The target is a phage XkdN-like tail assembly chaperone protein (TAC) from Clostridium.

Target sequence: MARVYDIISRLENGNQKPVIKLDAEHEFKINNSKAAAFKIMALADDENVKEDERLEKIIKVGLGEEAFKYIESLKLSMPNYTLVINTIMAAIGDVELEEIEKEAKKERKNPRK

Starting minibinder: SSAERAFLLYIRITILVALELAAVKSAEALGFSEEEIEEIRERYRAKIREAIRRLREAEEEAQ

Structure prediction before any mutation:
């Protein structure tokens, strides 16, 4: 017997697109669709993609080509570039940016066994 | 270079952590069992351990 999982009302609450605001004049919608999430997961596991190209593609999938070109023009420091990536990931996962930062710091200090 | 590899691995660890948090939250919303959620966590834990090992190696080579 096939089960039916009725999740329509839950999906409707999750459809609002978040934005990243880079400065007073530049903000971009973040693609938090399931398709974008799967693309980013696939990029994270792809052994054939160079690491610098992986990050570039994550930004393009999450924010689009226009945002990528603007971010590249900013010539961000390593901490600020990491902040951009973390913001995309927070939006895709619907989790707090601070939670990602805290958990990643914890893992780097004391990796789980 | 080793320094570039270390930087990219630093970010990769953050991506994997974010993906784990997102996958667990998604699975909870869809009613996955605690056992199924733990399997998700374990898969990401293994990837994160590997990335951290490679980060440490790259940091040592950069010195």
């Amino acid at each position: 017997m096939a089960r039916v999982y009725d999740i329509i009302s839950r999906l409707e609450n999750g459809n609002q697109k978040p934005v990243i605001k880079l400065d007073a004049e530049h903000e971009f919608k973040i693609n938090n669709s399931k398709a974008a999430a799967f693309k980013i997961m696939a990029l994270a596991d792809d052994e054939n993609v160079k690491e610098d190209e992986r990050l570039e593609k994550i930004i393009k999938v999450g924010l689009g080509e226009e945002a990528f070109k603007y971010i590249e023009s900013l010539k961000l420091s390593m901490p600020n570039y990491t902040l951009v990536i973390n913001t995309i990931m927070a939006a895709i996962g619907d989790v707090e940016l601070e939670e990602i930062e805290k958990e990643a710091k914890k893992e780097r200090k004391n990796p789980r066994k | 270079s080793s320094a570039e590899r270390a930087f990219l691995l630093y970010i990769r660890i953050t991506i994997l952590v974010a993906l784990e948090l997102a996958a667990v939250k998604s699975a909870e919303a869809l009613g996955f069992s605690e056992e199924e959620i733990e399997e998700i966590r374990e898969r990401y834990r293994a990837k994160i351990r590997e990335a951290i090992r490679r980060l440490r190696e790259a940091e040592e080579e950069a010195q």

All structures and binding outcomes described here were computed, and none was measured.

## Mutant 1: position 48

The first swap was isoleucine 48 to proline, in the binder's second helix, where the isoleucine rested against the target's Glu107. Predicted binding was greatly reduced, and the starting design remained the running best.

Pro48 still touched Glu107, but on the binder's first helix, Tyr10 and Thr14 lost their hydrogen bonds to the target's Arg108, and Ile13 lost contact with it. Proline cannot donate a backbone hydrogen bond, so it probably distorted the second helix and shifted the first.

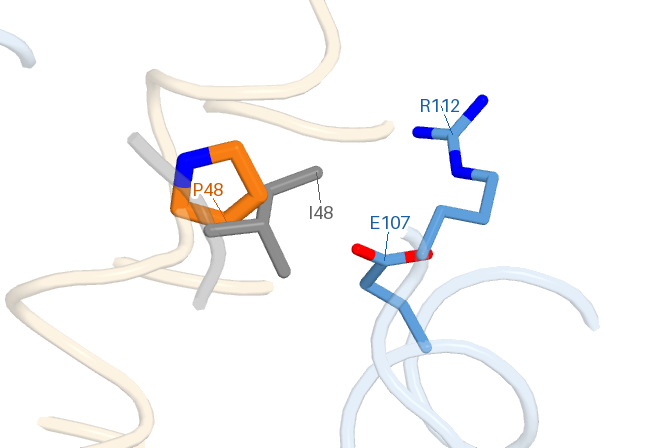
Isoleucine 48 to proline near the target's Glu107 and Arg112, with the old side chain in gray, the new one in orange and target residues in blue. In every panel, a dashed line is a polar contact in that particular model; the text counts only contacts that most of the models share.

## Mutant 2: positions 7, 21 and 48

This mutant combined phenylalanine 7 to tryptophan, leucine 21 to phenylalanine and isoleucine 48 to lysine. On the target, Phe7 had touched Met78, Leu21 had lain against Glu99, Ile100 and Glu103, and Ile48 had met Glu107. Together, the swaps reduced predicted binding.

Each new residue actually added something: Trp7 reached the target's Pro79 and Thr82, Phe21 reached Val95, and Lys48 formed a salt bridge with Glu107. However, the binder's Tyr10 again lost its hydrogen bond to the target's Arg108. The larger rings may have changed how the first helix sat, though no single swap can be blamed.

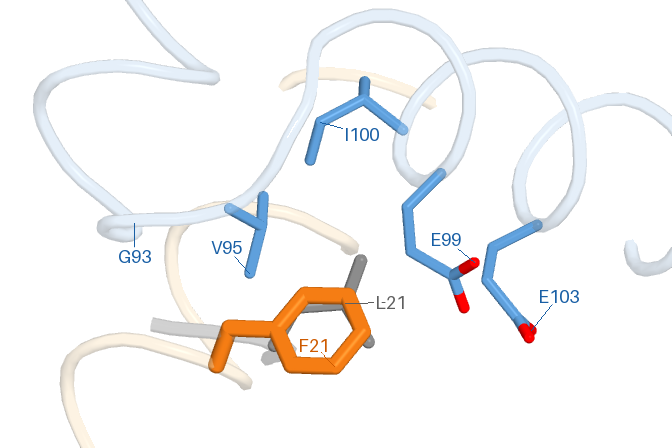
Leucine 21 to phenylalanine, with the target's Gly93, Val95, Glu99, Ile100 and Glu103.

## Mutant 3: position 12

Next came arginine 12 to histidine, in the first helix. The arginine hydrogen-bonded to the backbone of the target's Ala44 and sat near the target's Arg54. Predicted binding improved, making this the running best.

His12 kept the backbone bond, added a hydrogen bond to the target's Glu51, and nestled against both Glu51 and Arg54. A mostly neutral side chain likely relieved the repulsion between two positive charges while still supplying hydrogen bonds.

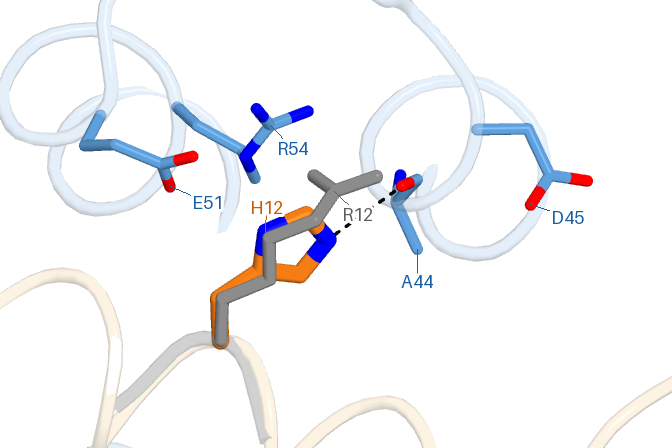
Arginine 12 to histidine, with the target's Ala44, Asp45, Glu51 and Arg54.

## Mutant 4: position 25

The swap here was lysine 25 to leucine. Lys25 held the target's loop residue Asp94 through both a salt bridge and a hydrogen bond to its backbone. Predicted binding was sharply reduced, so the running best stood.

Leucine could make neither interaction and only grazed the target's Gly93 and Val95, while the binder's Ala22 lost contact with Gly93. The lysine appears to fasten this end of the helix to the loop.

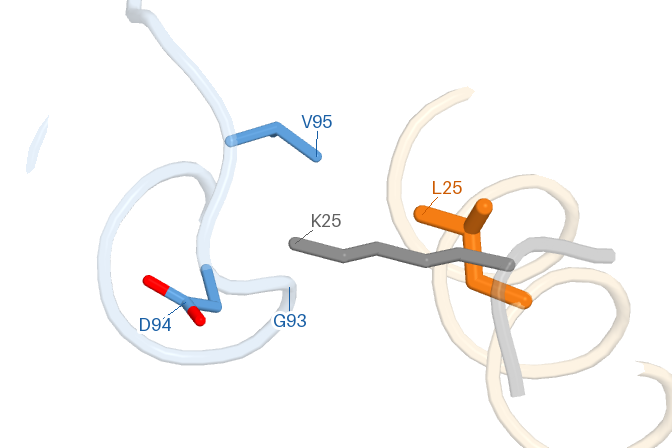
Lysine 25 to leucine, with the target's Gly93, Asp94 and Val95.

## Mutant 5: position 17

This mutant changed valine 17 to methionine, midway along the first helix, where the valine sat against the target's Glu103 and Ala104. The result was a large reduction in predicted binding.

The complex could not be placed with confidence, so there were no reliable contacts to explain it. One possibility is that a long, flexible side chain fits poorly where the two helices come close.

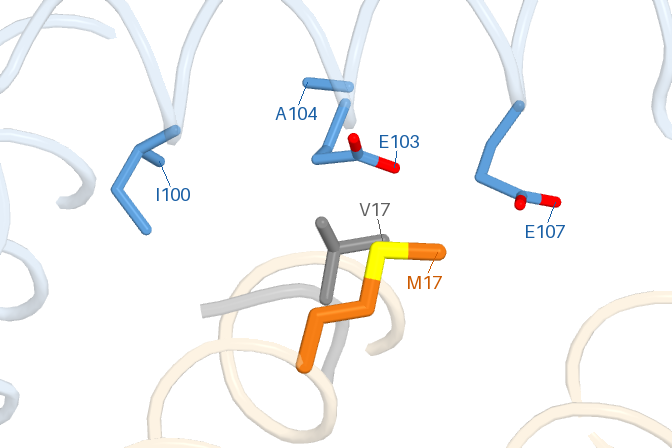
Valine 17 to methionine, with the target's Ile100, Glu103, Ala104 and Glu107.

## Mutant 6: positions 17 and 45

Valine 17 to isoleucine was paired with arginine 45 to leucine. Val17 touched the target's Glu103 and Ala104, while Arg45, in the second helix, lay against the target's Arg112 and Lys113. The pair improved predicted binding and joined His12 in the running best.

Ile17 kept the valine's contacts and also reached the target's Glu107, adding one carbon to the same branched shape. Leu45 stayed against Arg112 without bringing a positive charge, and the binder's Arg41 no longer sat close to that target arginine either. Snugger packing and less repulsion are both plausible, but their shares cannot be separated.

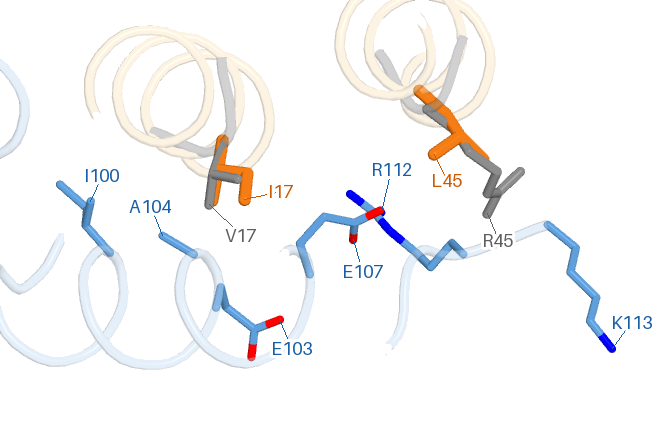
Valine 17 to isoleucine and arginine 45 to leucine, with the target's Ile100, Glu103, Ala104, Glu107, Arg112 and Lys113.

## Mutant 7: positions 10 and 54

The swaps were tyrosine 10 to glutamine and arginine 54 to glutamate. Tyr10 leaned on the target's Ala104 and Arg108 and hydrogen-bonded to the backbone of Lys105, whereas the binder's Arg54 only brushed the target's Glu51. Predicted binding was reduced, and neither swap was kept.

Gln10 retained only the Arg108 contact, and the binder's Glu54 had no lasting partner on the target. Losing the tyrosine's broad ring and hydroxyl is the likelier cause, though the charge reversal may also have mattered.

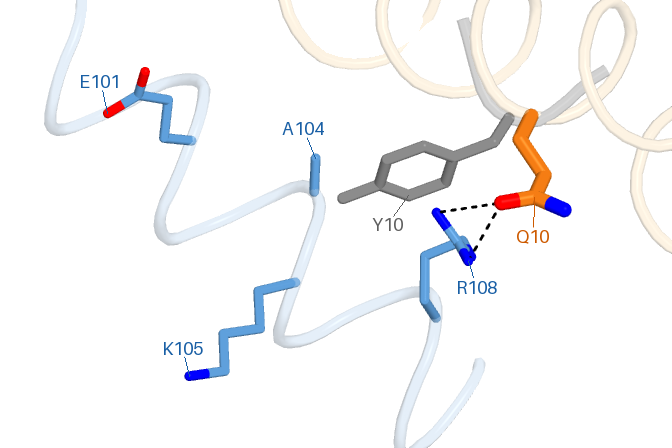
Tyrosine 10 to glutamine, with the target's Glu101, Ala104, Lys105 and Arg108.

## Mutant 8: positions 12, 14 and 21

This mutant carried histidine 12 to glutamine, threonine 14 to histidine and leucine 21 to methionine. His12 engaged the target's Ala44, Glu51 and Arg54. Thr14 hydrogen-bonded to the target's Asn86 and touched Ala104, and Leu21 covered Glu99, Ile100 and Glu103. Predicted binding was essentially unchanged, and the running best stayed as it was.

Gln12 kept the Ala44 bond and hydrogen-bonded to the target's Arg54 in place of Glu51. His14 lost the Asn86 bond but spread onto Thr82 and Ile100, and Met21 traded Glu103 for Val95. Either each swap was tolerated or their effects cancelled.

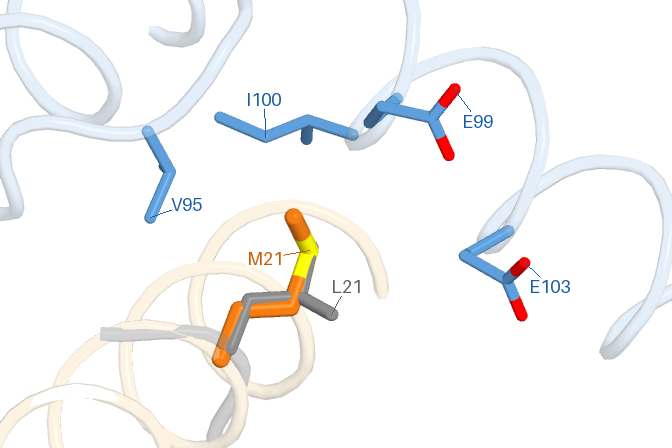
Leucine 21 to methionine, with the target's Val95, Glu99, Ile100 and Glu103.

## Mutant 9: positions 11, 18 and 52

Isoleucine 11 to threonine came with alanine 18 to isoleucine and isoleucine 52 to asparagine. On the target, Ile11 had contacted Leu55, Thr82 and Ile85, Ala18 had faced Met89 and Ile100, and Ile52 had touched Glu107 and Pro111. This combination greatly reduced predicted binding.

Thr11 gained a hydrogen bond to the target's Thr82, and Asn52 bonded to Glu107 and the backbone of Arg112. Ile18 found no new partners, while the binder's Ile15 lost the target's Ile58, and both Tyr10 and Ile17 lost the target's Ala104. Extra bulk at 18 may have propped the helix away, and the new hydrogen bonds may have been poor compensation for two hydrophobic side chains.

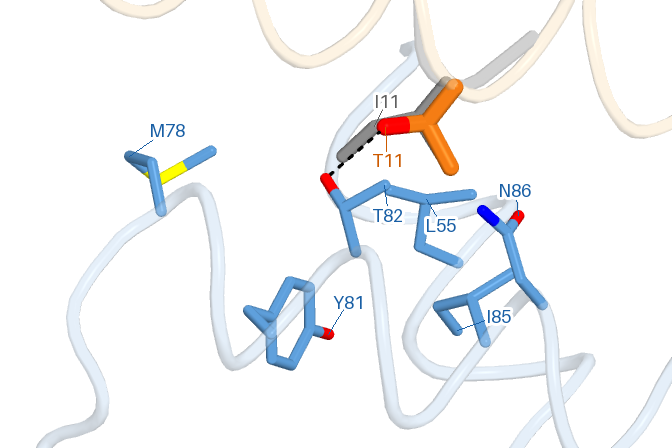
Isoleucine 11 to threonine, with the target's Leu55, Met78, Tyr81, Thr82, Ile85 and Asn86.

## Mutant 10: positions 10, 15 and 45

Here the swaps were tyrosine 10 to aspartate, isoleucine 15 to leucine and leucine 45 to aspartate. Tyr10 had met the target's Ala104, Lys105 and Arg108, Ile15 had sat among Ile58, Ile85 and Met89, and Leu45 had rested on Arg112. Predicted binding was reduced relative to the running best.

Asp10 and Asp45 formed salt bridges with the target's Arg108 and Arg112, respectively, and Leu15 exchanged Ile85 for Ala44. The binder's Phe7, Leu8 and Ile17 each lost a contact. Exposed salt bridges compete with water, and these apparently did not repay the lost packing.

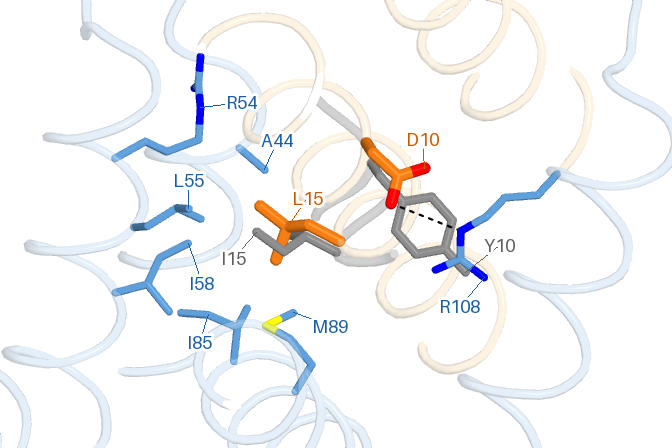
Isoleucine 15 to leucine and tyrosine 10 to aspartate, with the target's Ala44, Arg54, Leu55, Ile58, Ile85, Met89 and Arg108.

## Mutant 11: position 8

The next swap was leucine 8 to glutamine, early in the first helix, where the leucine touched the target's Glu51, Asp52 and Met78. It reduced predicted binding and was not carried forward.

Gln8 held on to Glu51 alone. Despite the two acidic neighbors, this site seems to reward a nonpolar side chain that can also reach the methionine.

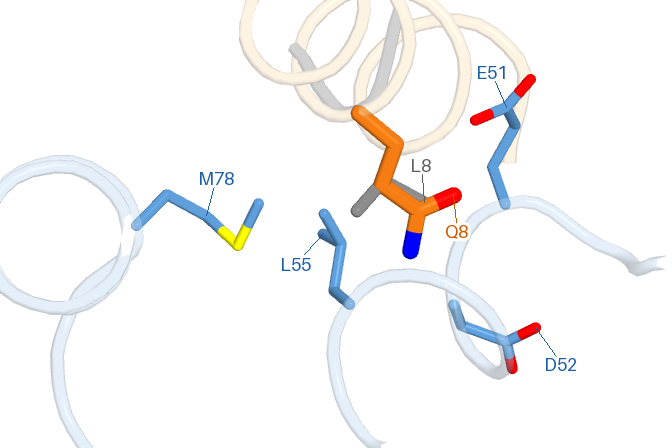
Leucine 8 to glutamine, with the target's Glu51, Asp52, Leu55 and Met78.

## Mutant 12: position 45

This mutant changed leucine 45 to glutamine, at the spot where the leucine lay along the target's Arg112. Predicted binding was reduced by a wide margin.

Gln45 left Arg112 and made only a glancing contact with the target's Glu107. The salt bridge from the binder's Glu20 to Arg112 disappeared too. Leucine may therefore do more than remove a charge, steadying the arginine's long side chain within reach of Glu20.

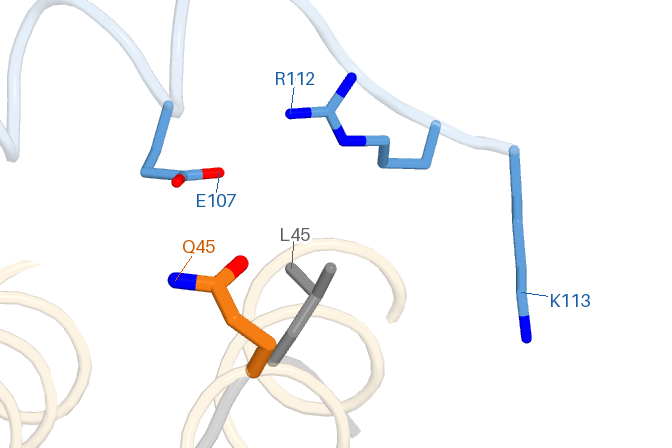
Leucine 45 to glutamine, with the target's Glu107, Arg112 and Lys113.

## Mutant 13: position 49

Arginine 49 to aspartate altered a second-helix residue that hydrogen-bonded to the backbone of the target's terminal Lys113. A large reduction in predicted binding followed.

Asp49 formed a salt bridge with the target's Arg112, but it lost the backbone bond and brought a negative charge near the target's Glu107. The binder's Phe7, Leu8 and Thr14 also lost contacts. The lost bond and the new repulsion probably outweighed the salt bridge.

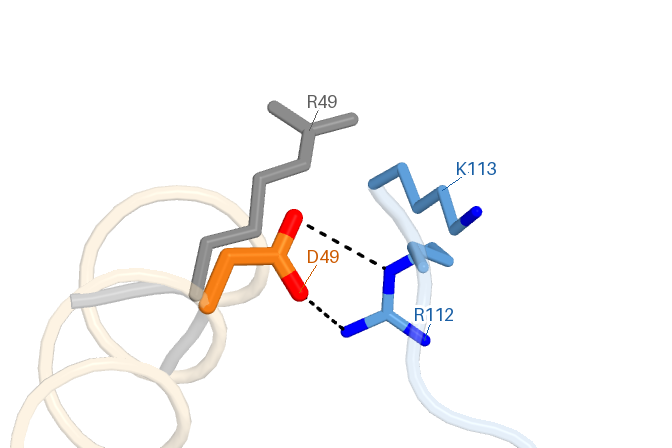
Arginine 49 to aspartate, with the target's Arg112 and Lys113.

## Mutant 14: position 7

The swap was phenylalanine 7 to isoleucine, replacing a ring that touched the target's Met78 and Pro79. Predicted binding was about the same, so the running best kept its phenylalanine.

Ile7 contacted only Met78, which the binder's Leu8 no longer reached. At this edge of the interface, a smaller hydrophobic residue seems to be enough.

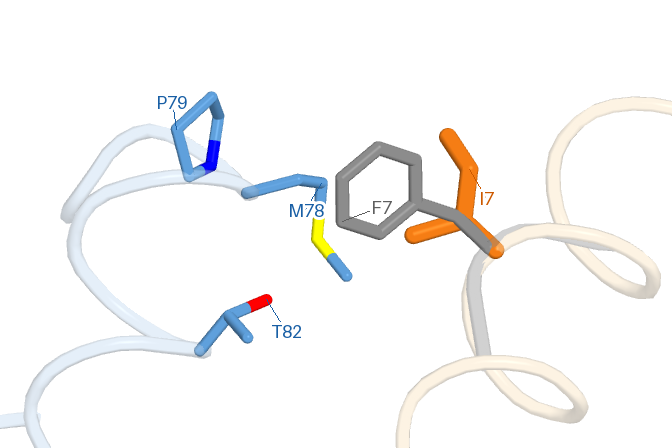
Phenylalanine 7 to isoleucine, with the target's Met78, Pro79 and Thr82.

## Mutant 15: positions 14, 28 and 42

This mutant combined threonine 14 to asparagine, glutamate 28 to lysine and glutamate 42 to glutamine. Thr14 hydrogen-bonded to the target's Asn86 and touched Ala104, while neither glutamate had a steady target contact. Predicted binding improved, and all three swaps entered the running best.

Asn14 kept both interactions and also fitted against Asn86. Lys28 and Gln42 stayed clear of the target but made the binder more positive, which could suit the acidic stretch around the target's Asp94 and Glu99. The small change in contacts does not settle which swap helped.

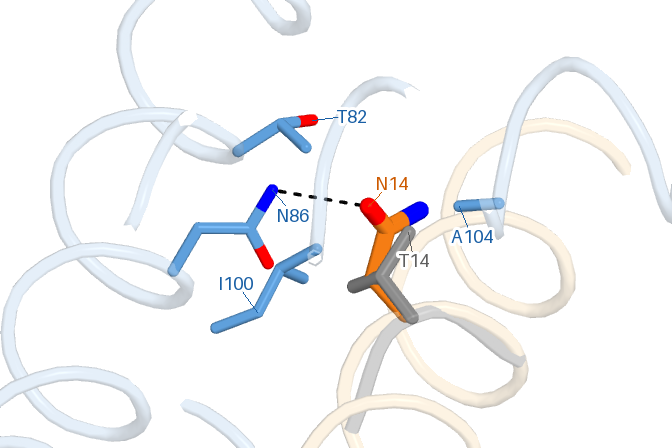
Threonine 14 to asparagine, with the target's Thr82, Asn86, Ile100 and Ala104.

## Mutant 16: position 45

Leucine 45 to glutamine was tried on the new running best, in which Leu45 still lay against the target's Arg112. Predicted binding was reduced, though less steeply than before.

Gln45 made no lasting target contact, and the binder's Glu20 again lost its salt bridge to Arg112. The binder's Tyr10 and Asn14 also slipped off the target's Ala104. The repeated loss supports the idea that leucine holds this corner together.

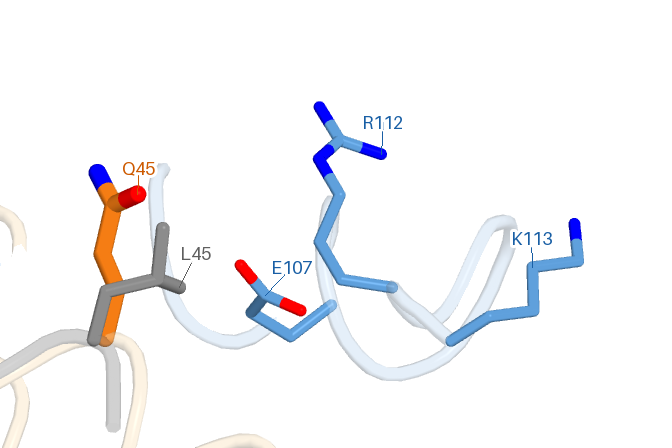
Leucine 45 to glutamine in the Asn14 design, with the target's Glu107, Arg112 and Lys113.

## The overall best

Mutant 15 was the best design, carrying His12, Asn14, Ile17, Lys28, Gln42 and Leu45. Its predicted binding was greatly improved over the start, and its interface was modelled with confidence.

Final sequence: SSAERAFLLYIHINILIALELAAVKSAKALGFSEEEIEEIRQRYLAKIREAIRRLREAEEEAQ

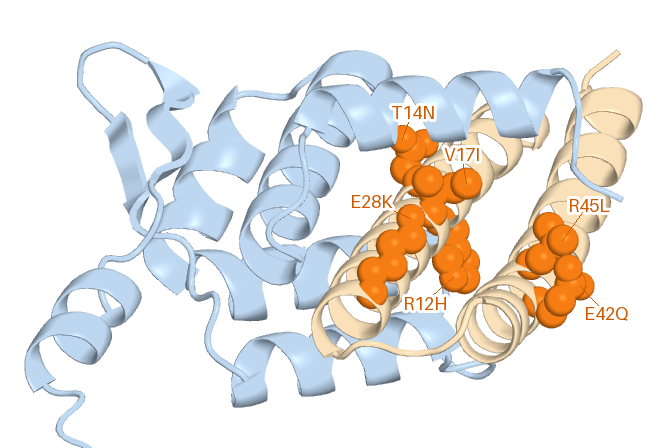
The final complex, with the target in pale blue, the binder in pale orange and the side chains that differ from the start as orange spheres.

## What this target wants

The predictions favor a hydrophobic stripe on the binder's first helix, with Ile11, Ile15, Ala18 and Leu19 covering the target's Met41, Leu55, Ile58, Ile85 and Met89. Around it, they favor leucine at 8, tyrosine at 10 and a branched residue such as isoleucine at 17. Position 7 accepted either phenylalanine or isoleucine.

The favored polar residues have specific partners: an uncharged hydrogen-bonding side chain such as histidine at 12 beside the target's Arg54, asparagine or threonine at 14 for the target's Asn86, and lysine at 25 for its Asp94. At the target's tail, the predictions favor the binder's Leu45 and Glu20 around Arg112, with Arg49 reaching the backbone of Lys113.

They argue against proline at 48, methionine at 17, aspartate at 49, and positive charges beside the target's Arg54 or Arg112. Mutants that traded hydrophobic packing for new hydrogen bonds or salt bridges also repeatedly had weaker predicted binding.